# Fitting a nanobody to a cold-shock domain, edit by edit

How do you bind a surface that mixes exposed aromatic and aliphatic side chains with polar and positively charged ones? Greasy groups reward burial, while polar groups need new partners once they lose their water. That is the problem posed by this CSD domain-containing protein from the Sinorhizobium/Ensifer group.

Target sequence: MITGTIMRFDFNRGYGFVKPEDGSRAVYVDARALYRSGIKSIFPGQTFRFEIWKDEKGRIAARNLRL

Starting nanobody: EVQLVESGGGLVQPGGSLRLSCAASGGTISNAVMGWFRQAPGKEREFVAAILVKYGLVAYADSVKGRFTISADNSKNTAYLQMNSLKPEDTAVYYCAKYGPYGPADWGQGTLVTVSS

Co-folded model of the target and the binder:
């Protein structure tokens, strides 16, 4: 798992990005991933631990997020 | 095209509670973002809370965190705002909104909440 900070989350579009603390490329996260992780509330600047995976559309995305 | 009808406003003492309802018709809210906004006399309309209904993901304005809870009931096609620990500064007309592609698009008529002190 890696640690990162949610940069912004567009509620209207249902996705956002998490910036890893090691400075690597920002990682896609969507509302479904948050839901499956048990995350019900988010704020800009909120920190998560998460796994990176390649989703069904080939995107590098976050999953298994926890506070 | 979607009609939103707010209810549940009224006069309440500081520290009291109210539950606002926003019944939607002419369209379902199950895949929508629903929001609550408020406008106090002489002020701009401000964001209070939003919910991405499909996943139950919520966000709140800092001024209401811990006191207000947004929710939705798909079977009733209705969004709610539970307001606890009300303060005089919460006095406003509360508006329900359904988001479109660019943010809030369909609006209710508003319901007045007065917190007297």
């Amino acid at each position: 798992m890696i640690t990162g900070t949610i940069m912004r989350f567009d509620f209207n579009r249902g996705y956002g990005f998490v910036k890893p603390e090691d400075g690597s490329r920002a990682v896609y996260v969507d509302a479904r991933a948050l839901y499956r992780s048990g995350i019900k509330s988010i704020f800009p600047g909120q920190t998560f631990r998460f796994e990176i995976w390649k989703d069904e559309k080939g995107r590098i995305a976050a999953r298994n997020l926890r506070l | 095209e979607v009609q939103l009808v707010e209810s549940g406003g009224g006069l309440v003492q500081p520290g009291g509670s109210l539950r606002l309802s926003c019944a939607a018709s002419g369209g379902t809210i199950s895949n929508a973002v629903m929001g609550w906004f408020r406008q106090a006399p002489g002020k701009e309309r401000e964001f209070v809370a939003a919910i991405l209904v499909k996943y139950g993901l919520v966000a709140y304005a800092d001024s209401v965190k811990g006191r207000f809870t947004i929710s939705a009931d798909n079977s009733k096609n209705t969004a709610y705002l539970q307001m606890n620990s009300l303060k005089p500064e919460d006095t406003a007309v509360y508006y329900c909104a359904k988001y479109g592609p660019y943010g809030p698009a369909d609006w209710g008529q508003g319901t007045l909440v007065t917190v007297s002190s």

The site spans a helix (Ala31, Arg32, Leu34, Tyr35), strand residues Phe9 and Gly14, and loop residues Phe11, Asn12 and Ile39 through Phe43. All structures and binding changes here are computed, and none is measured. Numbering is sequential along each chain, with no antibody scheme. Each round edits the parent sequence, meaning the best nanobody so far.

## Round 1: Tyr55Trp

Against the parent sequence, Tyr55Trp keeps predicted affinity at baseline. In CDR2, either ring lies against Ala31, Arg32 and Tyr35 of the target helix, so the larger indole finds no new partner. Tyrosine stays.

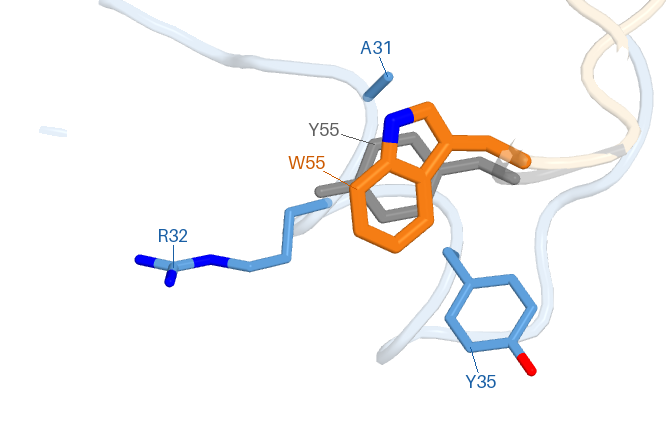
Tyr55Trp beside target Ala31, Arg32 and Tyr35, with the old side chain gray, the new one orange and target residues blue. Only one of the repeated predictions is pictured each time, with dashes for its possible hydrogen bonds; the description keeps to bonds found in a majority of the models.

## Round 2: Val33Leu

For Val33Leu, the prediction is a steep decline from the parent sequence. Val33 in CDR1 rests against target Phe11, but with leucine the model cannot place the nanobody reliably. The longer side chain may crowd the ring, and the edit is dropped.

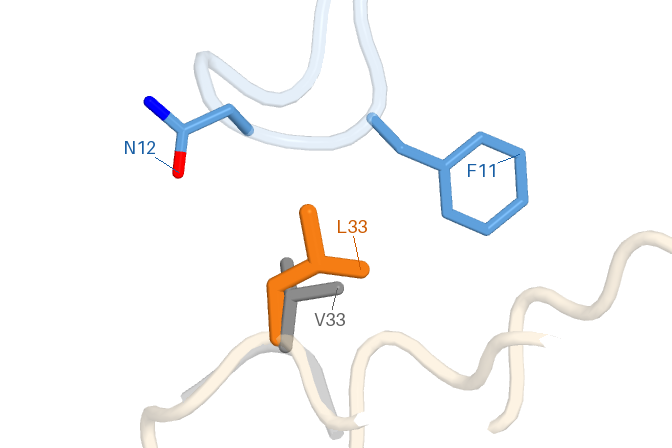
Val33Leu, laid onto the earlier design's pose, near target Phe11 and Asn12.

## Round 3: Val33Phe/Leu52Arg

From what the model says, Val33Phe/Leu52Arg likely diminishes binding severely. Val33 and CDR2's Leu52 both touch target Phe11, and the variant has no dependable pose. Added bulk or a charge beside that ring could be responsible. Neither edit is kept.

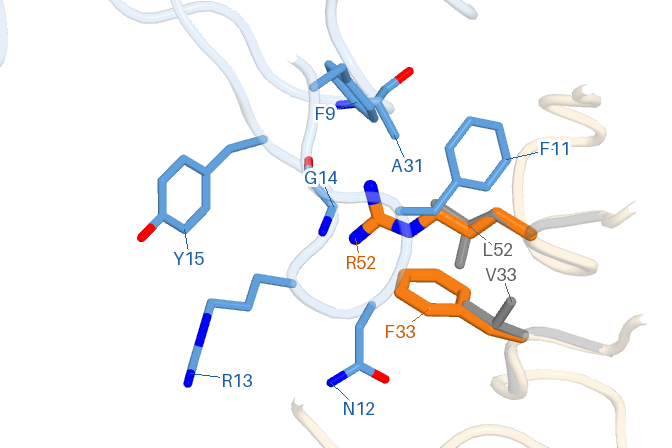
Val33Phe/Leu52Arg, laid onto the earlier design's pose, near target Phe9, Phe11, Asn12 and Tyr15.

## Round 4: Ile51Pro/Leu52Asp

Ile51Pro/Leu52Asp sharply lowers predicted affinity. In the parent, Ile51 only grazes target Phe11 while Leu52 sits against it; the variant's placement is uncertain. Proline may distort the CDR2 backbone, and a carboxylate is a poor partner for a phenyl face. Both edits are discarded.

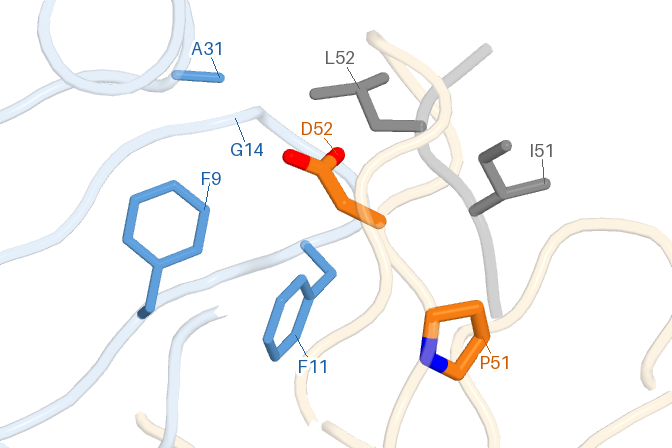
Ile51Pro/Leu52Asp near target Phe9, Phe11, Gly14 and Ala31.

## Round 5: Tyr55Phe/Pro101Arg

Tyr55Phe/Pro101Arg shows no real departure from the parent in the prediction. Phe55 keeps the contacts with target Ala31, Arg32 and Tyr35, suggesting that the hydroxyl is dispensable. In CDR3, Arg101 retains proline's backbone hydrogen bond to target Asn12, and the binder's Tyr99 settles against that residue too. With no net gain, the parent stands.

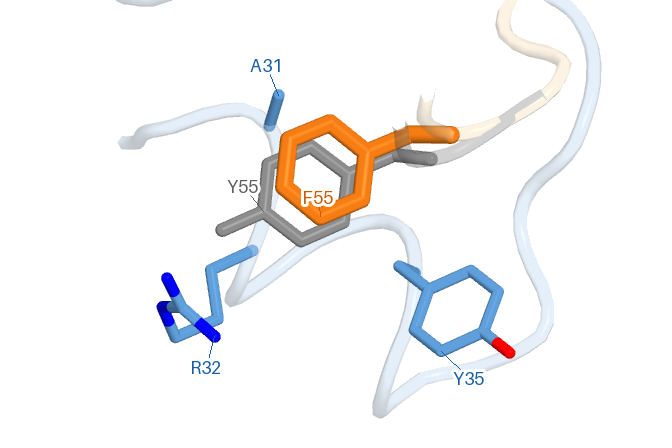
Tyr55Phe beside target Ala31, Arg32 and Tyr35.

## Round 6: Ile51Met

By the model's account, Ile51Met likely has no effect on binding. Isoleucine's glancing touch on target Phe11 gives way to no consistent contact, so this position probably contributes little directly. Isoleucine is retained.

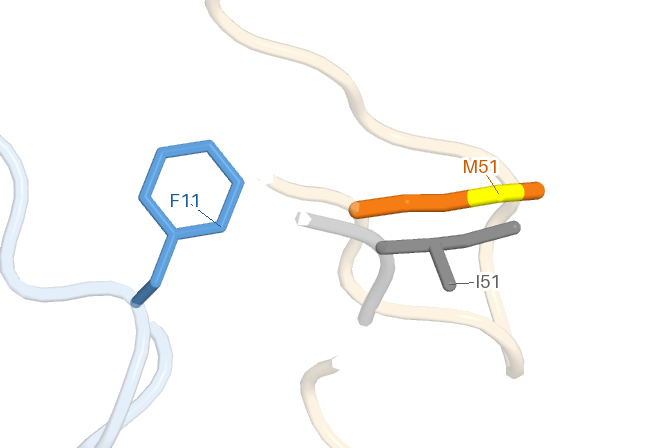
Ile51Met near target Phe11.

## Round 7: Gly103Thr

Relative to the parent, Gly103Thr lowers predicted affinity. Gly103 in CDR3 merely brushes target Asn12, yet the variant cannot be positioned with confidence. So faint a contact does not explain the loss; perhaps the loop needs glycine's backbone freedom. Glycine stays.

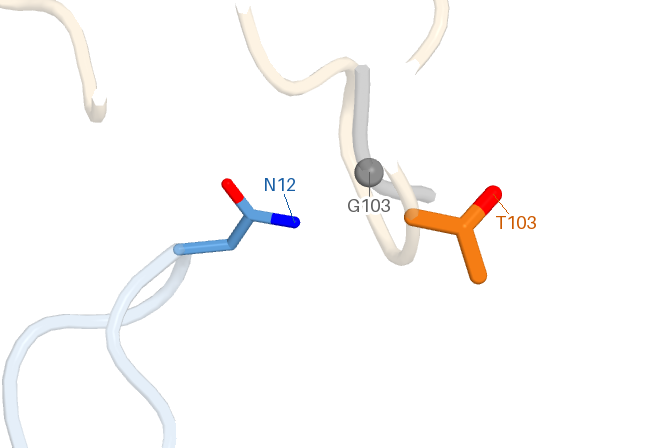
Gly103Thr near target Asn12.

## Round 8: Val58Gly/Tyr99Trp

For Val58Gly/Tyr99Trp, the prediction is an improvement over the parent. In CDR2, Gly58 gives up valine's contact with target Ser41, keeps the backbone-to-backbone hydrogen bond with Lys40 and adds one with Ile42. The binder's Leu57 trades contact with target Lys40 for Ser41. In CDR3, Trp99 leans on target Asn12, which tyrosine hardly reached.

Either the backbone pairing or the broader ring could account for the gain. Both edits enter the parent sequence.

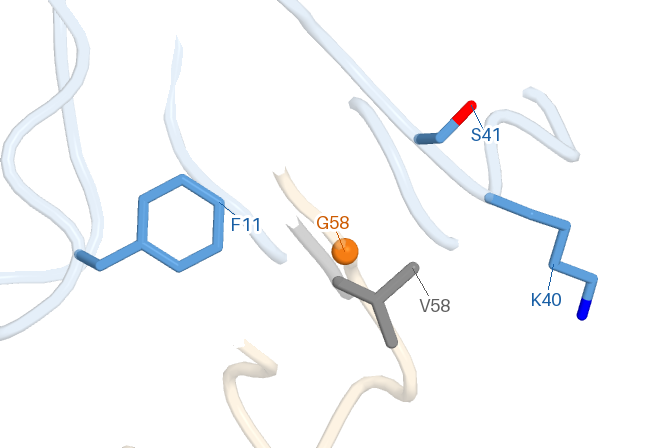
Val58Gly beside target Phe11, Lys40 and Ser41.

## Round 9: Leu52Gln

The model suggests that Leu52Gln diminishes binding. Glutamine still touches target Phe11, but it brings a polar amide where leucine offers only hydrocarbon. The cost of desolvating that amide is a plausible reason, consistent with the earlier losses in pairs containing Arg52 or Asp52. Leucine stays.

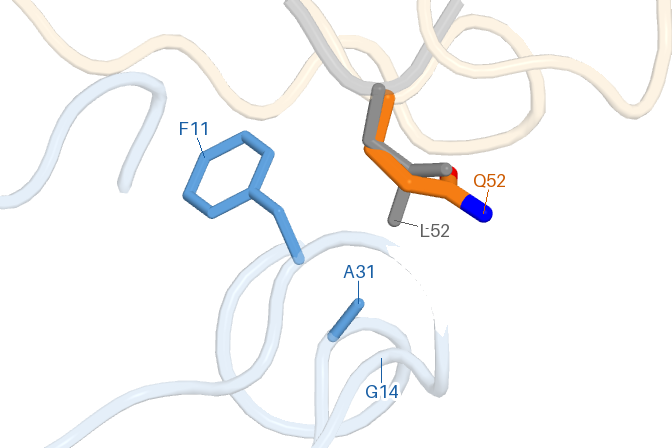
Leu52Gln near target Phe11, Gly14 and Ala31.

## Round 10: Ala59Pro/Gly100Ala

Ala59Pro/Gly100Ala puts predicted affinity far below the parent's. Ala59 in CDR2 touches target Phe11 and Gly100 in CDR3 hydrogen-bonds to Asn12 through its backbone, whereas the variant yields no trustworthy pose. Both edits restrict the backbone at contact points, so either could be at fault. Neither is carried forward.

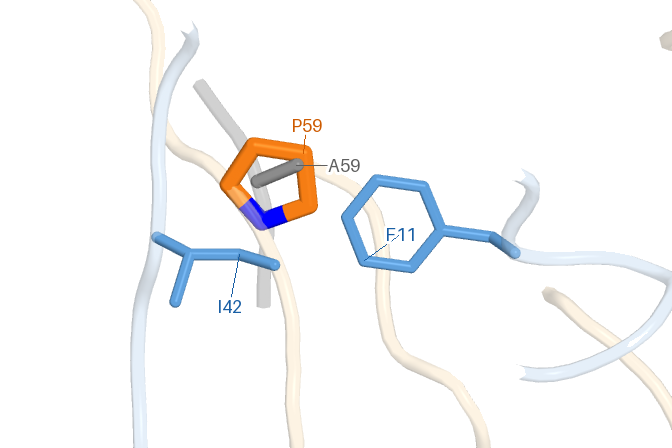
Ala59Pro near target Phe11 and Ile42.

## Round 11: Gly58Arg

Gly58Arg comes out as a predicted improvement over the parent. Arginine preserves the backbone hydrogen bonds with target Lys40 and Ile42 and restores side-chain contact with Ser41. That pairing evidently does not require glycine, and the gain may come from the added contact, since no salt bridge appears. Arg58 joins the parent sequence.

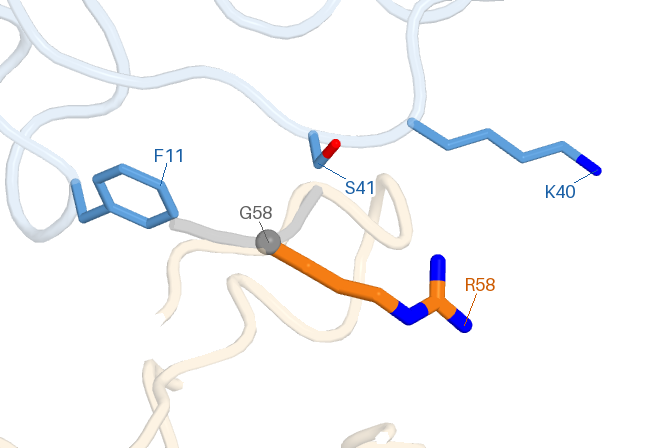
Gly58Arg beside target Phe11, Lys40 and Ser41.

## Round 12: Tyr55Trp

According to the model, Tyr55Trp likely enhances binding in the current parent. Its target partners remain Ala31, Arg32 and Tyr35, so the contacts do not explain why an edit that was neutral in round 1 now helps. Arg58 and Trp99 have arrived since then and may seat the indole a little differently. Trp55 is kept.

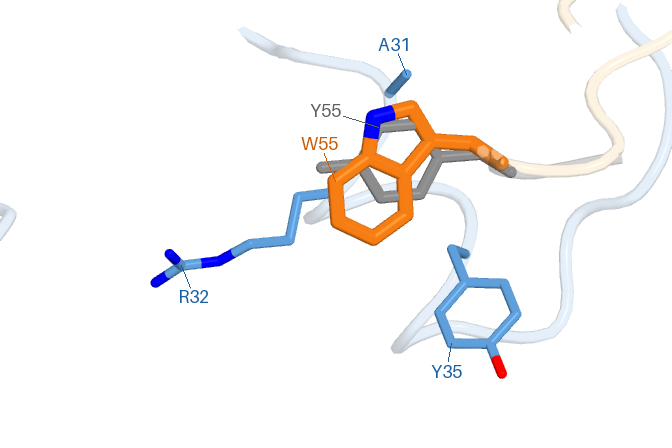
Tyr55Trp beside target Ala31, Arg32 and Tyr35.

## Round 13: Leu57Phe

Measured against the parent's computed baseline, Leu57Phe greatly lowers predicted affinity. Leu57 in CDR2 nestles among target Phe9, Phe11, Leu34, Ser41 and Ile42, and with phenylalanine no convincing pose emerges. This largely hydrophobic pocket may be too tight for a rigid ring. Leucine remains.

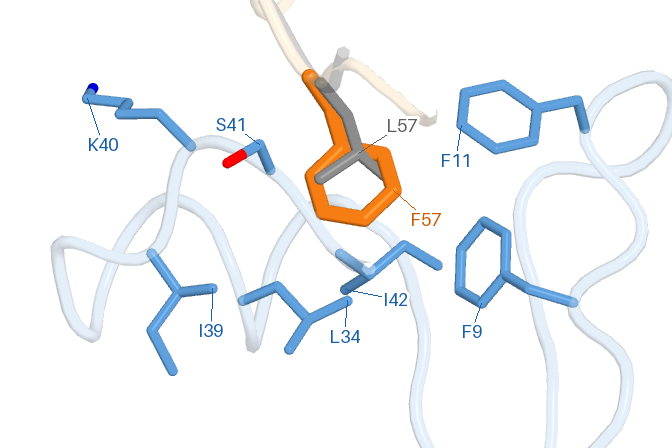
Leu57Phe among target Phe9, Phe11, Leu34 and Ile39 through Ile42.

## Round 14: Gly56Arg/Tyr102Asp

For Gly56Arg/Tyr102Asp, the model predicts a gain over the parent. Gly56 in CDR2 only skims target Lys40, whereas arginine reaches Tyr35 and hydrogen-bonds to it. In CDR3, Tyr102's faint touch on target Asn12 gives way to an aspartate with no lasting contact. The new hydrogen bond is an attractive explanation, but neither edit is tested alone. Both go forward.

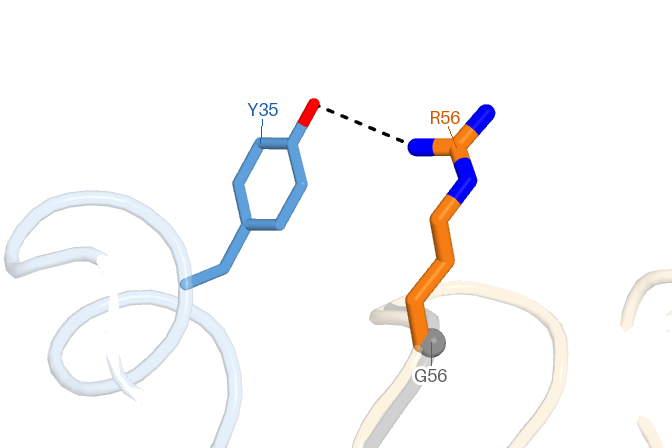
Gly56Arg beside target Tyr35.

## Round 15: Leu57Val/Ala59Leu

From the modelling, Leu57Val/Ala59Leu likely weakens binding a great deal. Val57 keeps target Leu34 and Ile42 and picks up Ala31, but loses Phe9, Phe11 and Ser41. Leu59 touches Phe11, as alanine does. An underfilled pocket is a reasonable inference, though extra bulk at 59 could also contribute. The parent is unchanged.

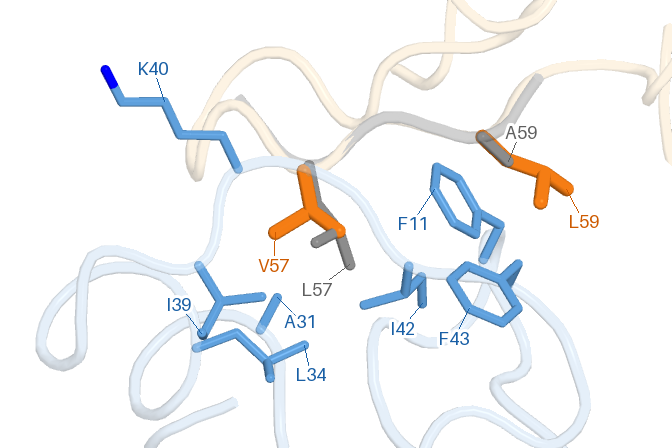
Leu57Val/Ala59Leu near target Phe11, Ala31, Leu34, Lys40 and Ile42.

## Round 16: Trp55Val/Arg58Phe

Trp55Val/Arg58Phe sends predicted affinity well below baseline, by a large margin. In the parent, Trp55 covers the target helix while Arg58 pairs with Lys40 and Ile42 and touches Ser41; the variant's pose is unreliable. Valine may be too short to reach the helix, or phenylalanine may sit badly against the loop. Both edits are dropped.

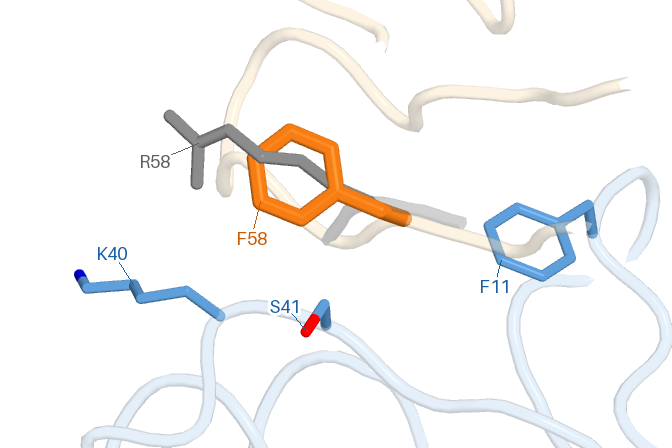
Arg58Phe near target Phe11, Lys40 and Ser41.

## What this target wants from a binder

The best design is the round 14 sequence, which differs from the start by Tyr55Trp/Gly56Arg/Val58Arg/Tyr99Trp/Tyr102Asp. Its predicted binding is far better than the starting nanobody's, and its modelled interface is confident.

Final nanobody: EVQLVESGGGLVQPGGSLRLSCAASGGTISNAVMGWFRQAPGKEREFVAAILVKWRLRAYADSVKGRFTISADNSKNTAYLQMNSLKPEDTAVYYCAKWGPDGPADWGQGTLVTVSS

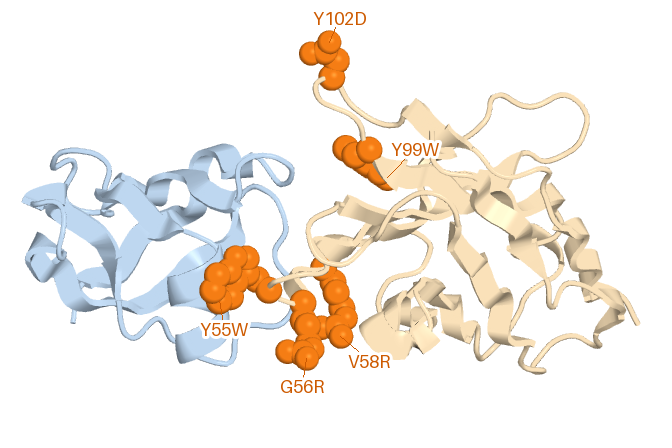
The whole final complex, with the target pale blue, the binder pale orange and side chains that differ from the start as orange spheres.

The predictions favor a closely fitted aliphatic core, mostly from CDR2. The binder's Val33, Leu52 and Ala59 surround target Phe11, and Leu57 fills the pocket lined by Phe9, Phe11, Leu34, Ser41 and Ile42. Every variant that alters one of these binder positions fares worse.

Around that core, the model favors an aromatic at binder position 55 against the target helix, with tryptophan preferred in the later background. It also favors arginine at 58, which touches target Ser41 while its backbone pairs with Lys40 and Ile42. Arg56 hydrogen-bonds to target Tyr35, and Trp99 and the Gly100 backbone engage Asn12, though Arg56 and Trp99 each earn their place only as part of a pair.

The predictions argue against extra bulk at binder positions 33 and 57, a polar side chain at 52, and threonine in place of Gly103. Prolines in CDR2, alanine at 100 and valine at 55 or 57 also deserve caution, although each is seen only alongside another edit.